The target is a non-specific lipid-transfer protein from the 50 kb inversion clade.

Target sequence: MAVTKLALVGSMMACMMITCSYGESTLTCEQVTVWLLPCIPYGIFGGNVSSLCCQGVYSLNAAYKNGDDRRGACQCIKDRAALIPGIDYNYVNEVPEKCGTKCPFKVYPSTNCSAVN

Starting binder: GIDKKTLIKVIRALIRIVEKAAEKADNPERIKKILEKIERMIDRLEEKDDDDEEFLLFLLLILLAILEYIIENQ

Folding the sequences together gives this model.
Amino acid sequence: MAVTKLALVGSMMACMMITCSYGESTLTCEQVTVWLLPCIPYGIFGGNVSSLCCQGVYSLNAAYKNGDDRRGACQCIKDRAALIPGIDYNYVNEVPEKCGTKCPFKVYPSTNCSAVN
Amino acid sequence: GIDKKTLIKVIRALIRIVEKAAEKADNPERIKKILEKIERMIDRLEEKDDDDEEFLLFLLLILLAILEYIIENQ
């Protein structure tokens, strides 16, 4: 579904898919969202972090190629979390630690994602 | 794309299903309040003639995640 929206932007981009875009960040907010969907119940209710949530976190962390990817993911999570009724940012920020990972940023409504390294 | 009126009808039906499932959940009042917020969001979106498909699909995914949570946590 997000792919069809890229068709409008990418009417000129077919050439780029063939030749130029392979090294660019391909981490999209849709991919971040899909990976982190299983984490939403923890972000609202707390409790236990599911294995599917943690696998999404691992997949996201493995997808980072550079700081721009981390900044983009930060902004995506910030924007999407703001849309989730009942979201608790403390629960959101607990997920990486409970999955046994280190998270380089905390996400709050006030977070400046462009400052993430 | 999916017709907006149809998507809203599906989301409203799912809200009723989640409400029913929530009666046996550990935190039924919290879930009910969340569903009420989603329903208010749907009501506001229905009043507008905007292209809201992506956001409505995201609300649908949130509802499915809550339903899965309820089922798995009896």
């Amino acid at each position: 579904m997000a792919v069809t929206k890229l068709a409008l932007v990418g009417s000129m981009m077919a050439c780029m898919m063939i030749t130029c875009s392979y090294g660019e960040s391909t981490l999209t907010c849709e991919q971040v969202t899909v990976w982190l969907l299983p984490c939403i119940p923890y972000g609202i209710f707390g409790g236990n972090v599911s294995s599917l949530c943690c696998q999404g976190v691992y997949s996201l962390n493995a997808a980072y190629k550079n700081g721009d990817d981390r900044r983009g993911a930060c902004q995506c999570i910030k924007d999407r979390a703001a849309l989730i009724p009942g979201i608790d940012y403390n629960y959101v920020n607990e997920v990486p630690e409970k999955c046994g990972t280190k998270c380089p940023f905390k996400v709050y409504p006030s977070t400046n994602c462009s400052a993430v390294n | 794309g999916i017709d907006k009126k149809t998507l809203i009808k599906v989301i409203r039906a799912l809200i009723r299903i989640v409400e029913k499932a929530a009666e046996k959940a550990d935190n039924p009042e919290r879930i009910k309040k969340i569903l009420e917020k989603i329903e208010r969001m749907i009501d506001r979106l229905e009043e507008k003639d905007d292209d809201d498909e992506e956001f409505l699909l995201f609300l649908l995914l949130i509802l499915l995640a809550i339903l899965e949570y309820i089922i798995e946590n009896q």

All structures and binding outcomes here are computed predictions, and none has been measured.

Is this binder improved by swapping Asn27, a loop residue resting against the target's Phe45, to His? It appears so: predicted binding improves, and this design becomes the baseline. His27 keeps the contact, and its flat ring may suit the aromatic neighbor better than a small amide does.

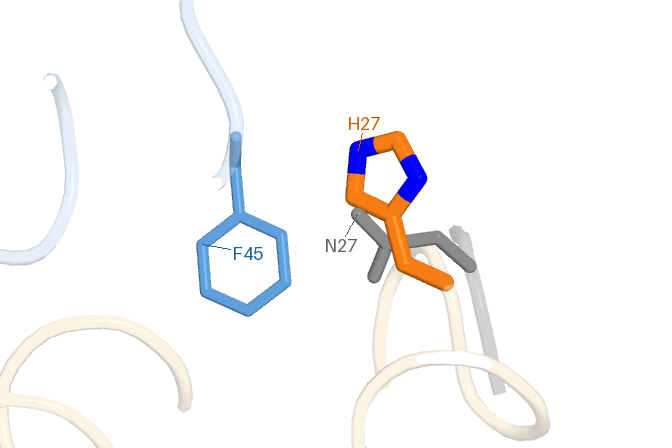
Asn27 to His beside the target's Phe45, with the old side chain gray, the new one orange and target residues blue. Only one of the repeated predictions is pictured each time, with dashes for its possible hydrogen bonds; the text follows the consensus of the predictions, so the two can differ.

Quick sanity check on Glu54 to Ile, at a third-helix position that forms a salt bridge with the target's Arg80: predicted gain, loss, or wash? A large loss. Ile54 makes no lasting target contact, probably because a hydrocarbon side chain offers arginine no charge to pair with.

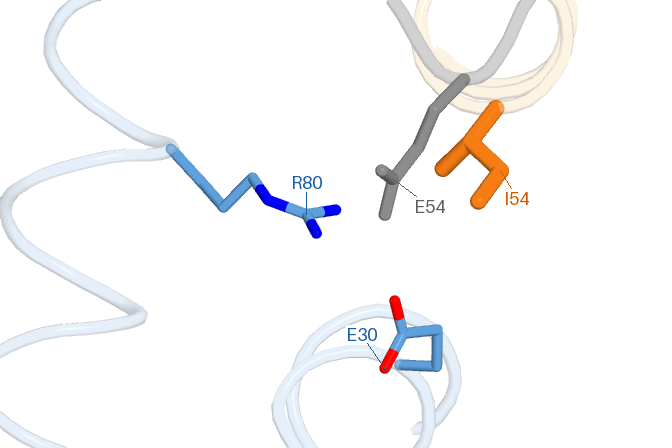
Glu54 to Ile, with the target's Glu30 and Arg80.

After Glu54 to Asp and Leu61 to Gly, where the old residues meet the target's Arg80 and Leu37 respectively, how well does this binder bind? Probably better than before, so both swaps enter the baseline. Asp54 keeps the salt bridge, though it lies near the target's like-charged Glu30. Gly61 hardly reaches Leu37, which the binder's Phe58 now touches. Either swap could explain the gain.

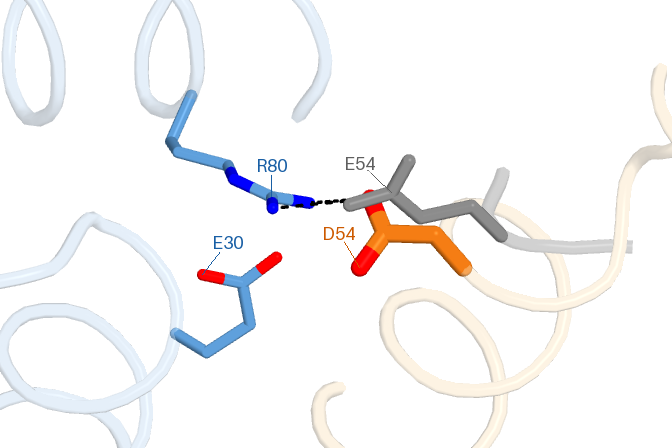
Glu54 to Asp, with the target's Glu30 and Arg80.

Is this binder improved by Asp26 to Lys, at a loop position clear of the target, plus Ala65 to Gln, at a third-helix position against the target's Pro41? It appears not; predicted binding hardly changes, and the baseline stays. Lys26 makes no steady contact, while the longer Gln65 reaches the target's Leu37 as well as Pro41, with no evident benefit.

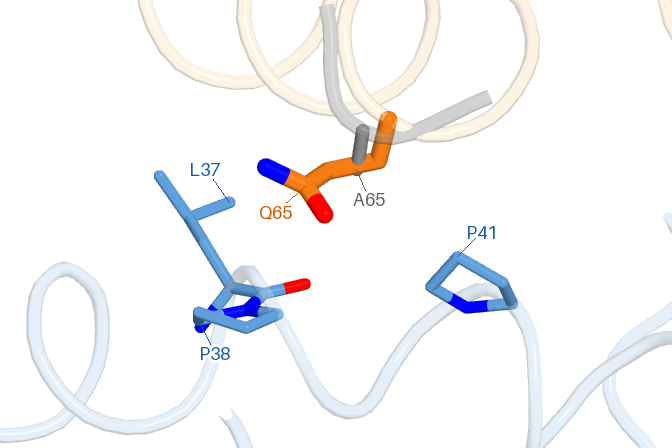
Ala65 to Gln, with the target's Leu37, Pro38 and Pro41.

What about Phe58 to Asp with Ile62 to His, when Phe58 nestles among the target's Thr33, Leu37, Arg80, Leu83 and Ile84, and Ile62 touches its Ile40: predicted gain, loss, or wash? A heavy loss. The model cannot place the binder reliably, so the new contacts are unknown. Polar groups probably suit this largely greasy surface poorly, though neither swap can be blamed alone.

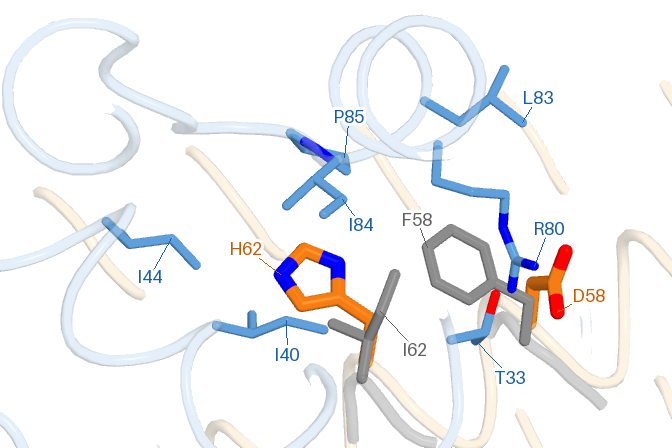
Phe58 to Asp and Ile62 to His, with target residues including Thr33, Ile40, Arg80, Leu83 and Ile84.

Binder Glu36 has no steady target contact, Lys37 lies against the target's Pro85, and Ile62 against its Ile40. After Glu36 to Lys, Lys37 to Thr and Ile62 to Gln, how well does this binder bind? Probably about as well as before, so none is kept. Lys36 stays clear and Thr37 still meets Pro85. Gln62 touches the target's Ile84 and hydrogen-bonds to its Leu83 backbone, perhaps offsetting the cost of a polar group here.

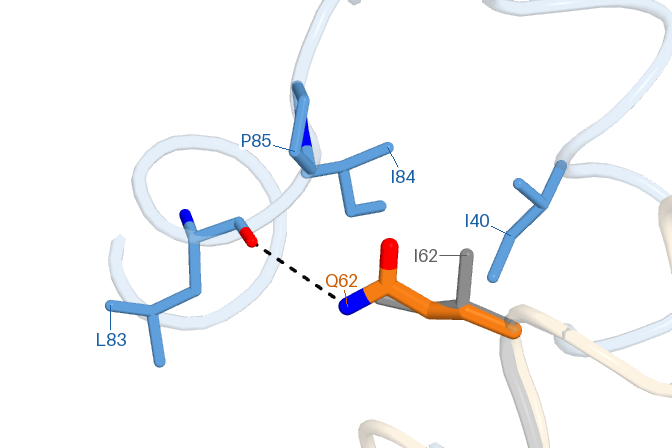
Ile62 to Gln, with the target's Ile40, Leu83, Ile84 and Pro85.

Binder Arg30, in the second helix, hydrogen-bonds to the target's Ile44 backbone and touches its Phe45, while Phe55 meets the target's Leu83 and Ala65 its Pro41. Is this binder improved by Arg30 to Lys, Phe55 to Val and Ala65 to Gln? It appears so, and all three join the baseline on that prediction.

Lys30 keeps both contacts and also leans on Ile44, and Gln65 adds the target's Leu37. Val55 only grazes Leu83, which the binder's Met41 now reaches, and Asp54 no longer sits close to the target's Glu30. The fit may be better overall, but no single swap can take the credit.

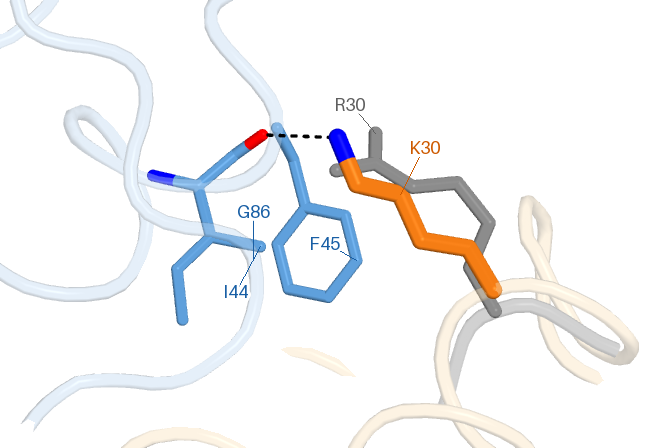
Arg30 to Lys, with the target's Ile44, Phe45 and Gly86.

A quick check on Ile34 to Glu, at a second-helix position tucked against the target's Ile44, Pro85 and Gly86: predicted gain, loss, or wash? A large loss. Glu34 still reaches Ile44 and Pro85 and trades Gly86 for Phe45, but burying a charge among these nonpolar residues is probably costly.

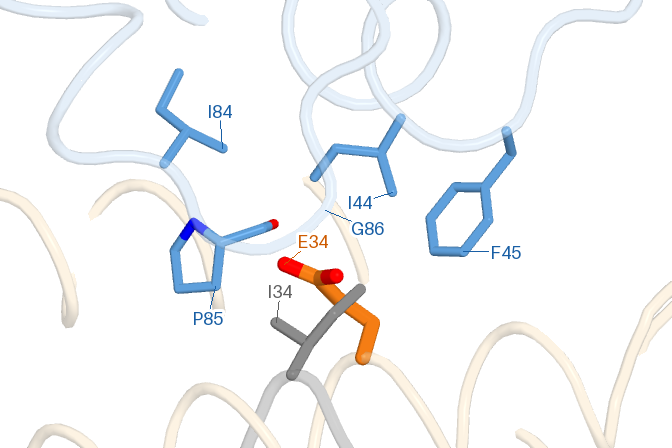
Ile34 to Glu, with the target's Ile44, Phe45, Ile84, Pro85 and Gly86.

After Gln74 to Ala, at the binder's C-terminus and clear of the target, how well does it bind? Probably about as well as before. Ala74 makes no steady contact either, and the baseline stands.

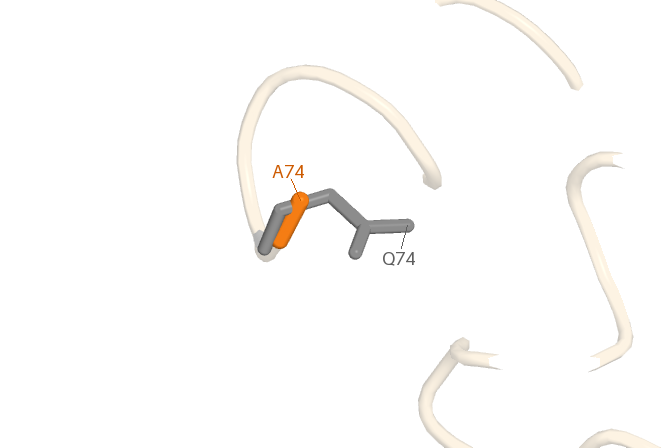
Gln74 to Ala, with the old binder laid onto the new pose and no target residue near enough to draw.

Is this binder improved by Thr6 to Asp, at a first-helix position away from the interface? It appears not; the prediction stays about level and the swap is dropped. The new charge is probably too distant from the target to matter.

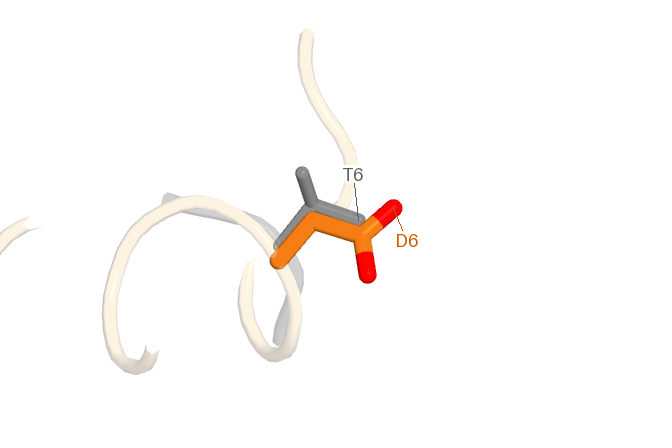
Thr6 to Asp, with no target residue near enough to draw.

And Ile34 to Tyr, again beside the target's Ile44, Pro85 and Gly86: predicted gain, loss, or wash? A large loss. Tyr34 hydrogen-bonds to the Pro85 backbone, but the binder shifts, His27 leaves the target's Phe45, and Lys30 moves its hydrogen bond from the target's Ile44 to Phe45. The ring seems to fit poorly where compact isoleucine sat.

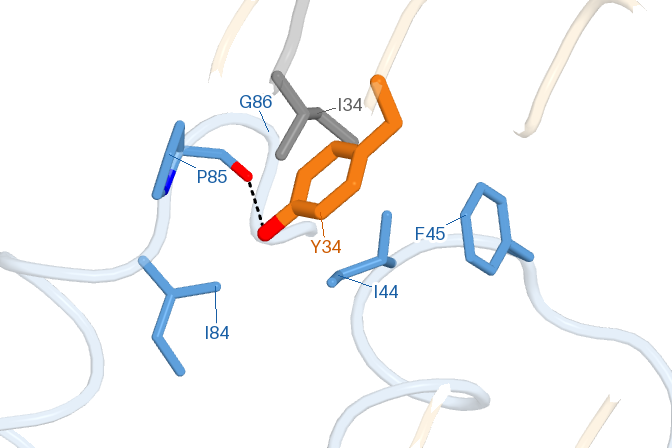
Ile34 to Tyr, with the target's Ile44, Phe45, Ile84, Pro85 and Gly86.

After Lys37 to Thr and Ile62 to Gln, where the old residues touch the target's Pro85 and Ile84 respectively, how well does this binder bind? Probably about as well as the baseline, which stays. Thr37 holds on to Pro85. Gln62 meets the target's Ile40 and Ile84 and again bonds to its Leu83 backbone, apparently an even trade for isoleucine.

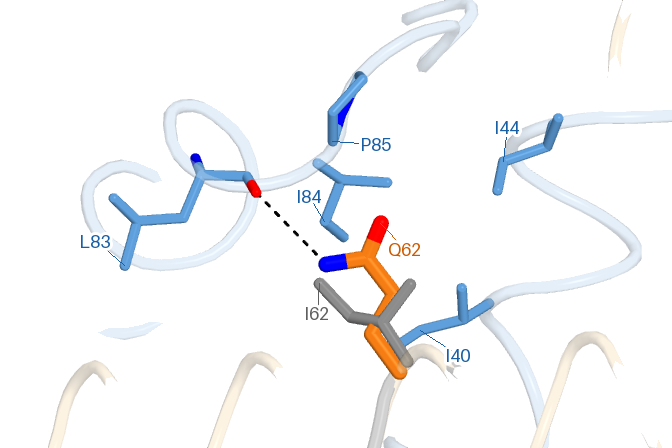
Ile62 to Gln, with the target's Ile40, Ile44, Leu83, Ile84 and Pro85.

Binder Phe58 now touches the target's Thr33, Leu37, Ile40, Arg80, Leu83 and Ile84, and Gln65 its Leu37 and Pro41. Is this binder improved by Phe58 to Glu with Gln65 to Lys? It appears not; predicted binding worsens sharply. Lys65 keeps the same neighbors, but Glu58 gives up the ring's packing for a salt bridge with Arg80, while the binder's Asp54 loses its own. That exchange is the likelier cause, though Lys65 may contribute.

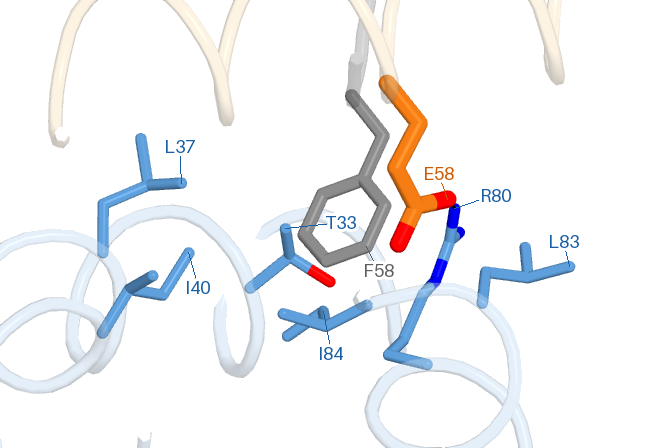
Phe58 to Glu, with the target's Thr33, Leu37, Ile40, Arg80, Leu83 and Ile84.

Quick sanity check on Glu29 to Lys in the second helix and Asp49 to Pro in a loop, both at positions without steady target contact: predicted gain, loss, or wash? A wash, so neither is kept. The new side chains also stay off the target, which probably explains it.

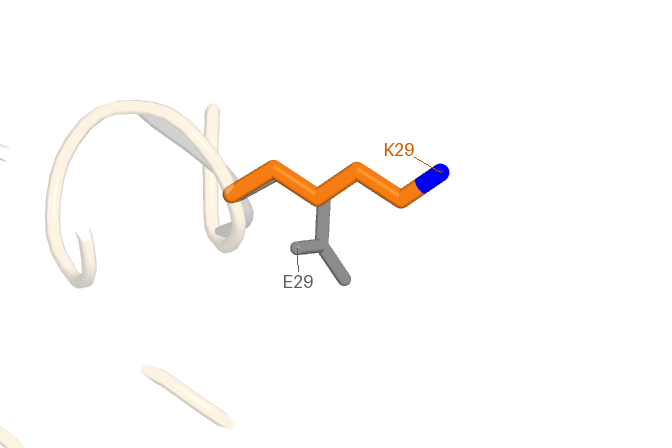
Glu29 to Lys, with no target residue near enough to draw.

After His27 to Phe, beside the target's Phe45, and Ile34 to Trp, beside its Ile44, Pro85 and Gly86, how well does this binder bind? Probably less well than before. Phe27 keeps its contact, and Trp34 touches Ile44 and Phe45 and bonds to the Pro85 backbone. However, the binder's Lys30 loses its hydrogen bond and Tyr69 leaves Phe45. As with tyrosine, bulk at position 34 may disturb the fit, although the two swaps are not separated.

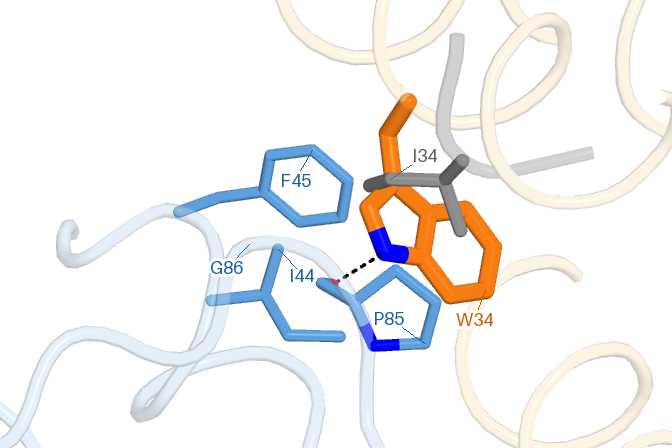
Ile34 to Trp, with the target's Ile44, Phe45, Pro85 and Gly86.

Is this binder improved by Phe58 to His, in the patch spanning the target's Leu37, Ile40 and Leu83, plus Tyr69 to His, against its Pro41 and Phe45? It appears not; predicted binding falls steeply. His69 keeps both neighbors. His58 bonds to the target's Arg80 backbone and touches Leu83, but loses Thr33, Leu37, Ile40 and Ile84. The smaller, more polar ring probably covers this patch poorly, though His69 may share the blame.

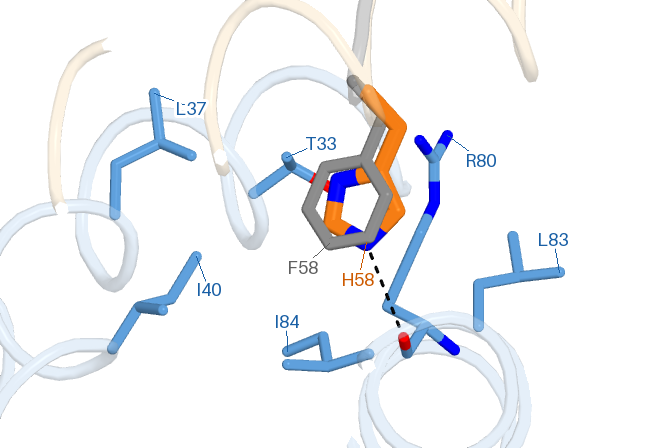
Phe58 to His, with the target's Thr33, Leu37, Ile40, Arg80, Leu83 and Ile84.

What of Lys37 to Thr alone, against the target's Pro85: predicted gain, loss, or wash? A wash, and the baseline stays. Thr37 keeps the contact, suggesting that it needs neither lysine's length nor its charge.

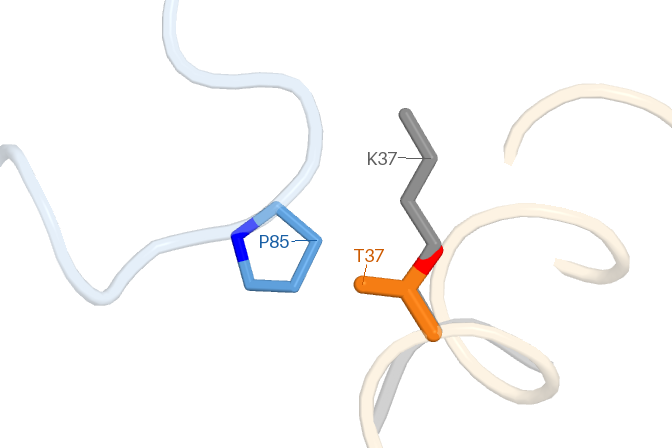
Lys37 to Thr, with the target's Pro85.

Which design comes out best overall? The one carrying Asn27 to His, Arg30 to Lys, Glu54 to Asp, Phe55 to Val, Leu61 to Gly and Ala65 to Gln. It is predicted to bind far better than the starting binder, with a confidently modelled interface.

Final binder: GIDKKTLIKVIRALIRIVEKAAEKADHPEKIKKILEKIERMIDRLEEKDDDDEDVLLFLLGILLQILEYIIENQ

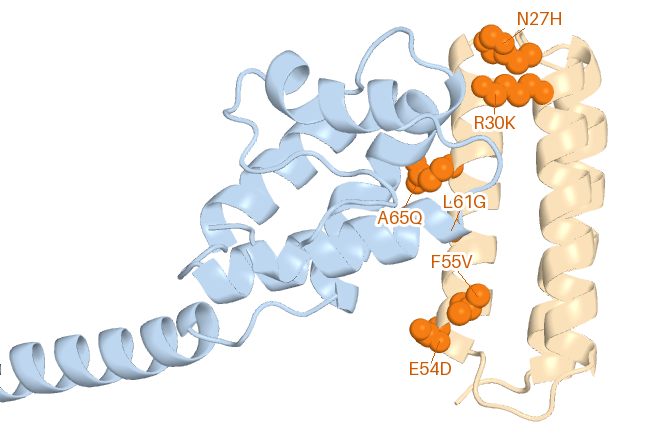
The final complex, with the target pale blue, the binder pale orange and side chains that differ from the start as orange spheres.

So what does this target want from a binder? The predictions favor nonpolar coverage of its helical face and neighboring loop, with an acid at binder position 54 to pair with the target's Arg80. They favor Phe58 spread across the patch around the target's Leu37, Ile40, Leu83 and Ile84, and compact Ile34 against its Ile44, Pro85 and Gly86. Around the target's Phe45, the best design places His27, Lys30, Ile31 and Tyr69, with Lys30 also bonding to the Ile44 backbone.

Binder position 37 tolerates Thr and position 62 tolerates Gln, while the swaps tried away from the interface make little difference. The predictions argue against removing the acid at 54, putting a charge or a large ring at 34, or making 58 polar, though that was only tried alongside other swaps. A new hydrogen bond or salt bridge does not appear to repay disrupted packing at 34 or 58.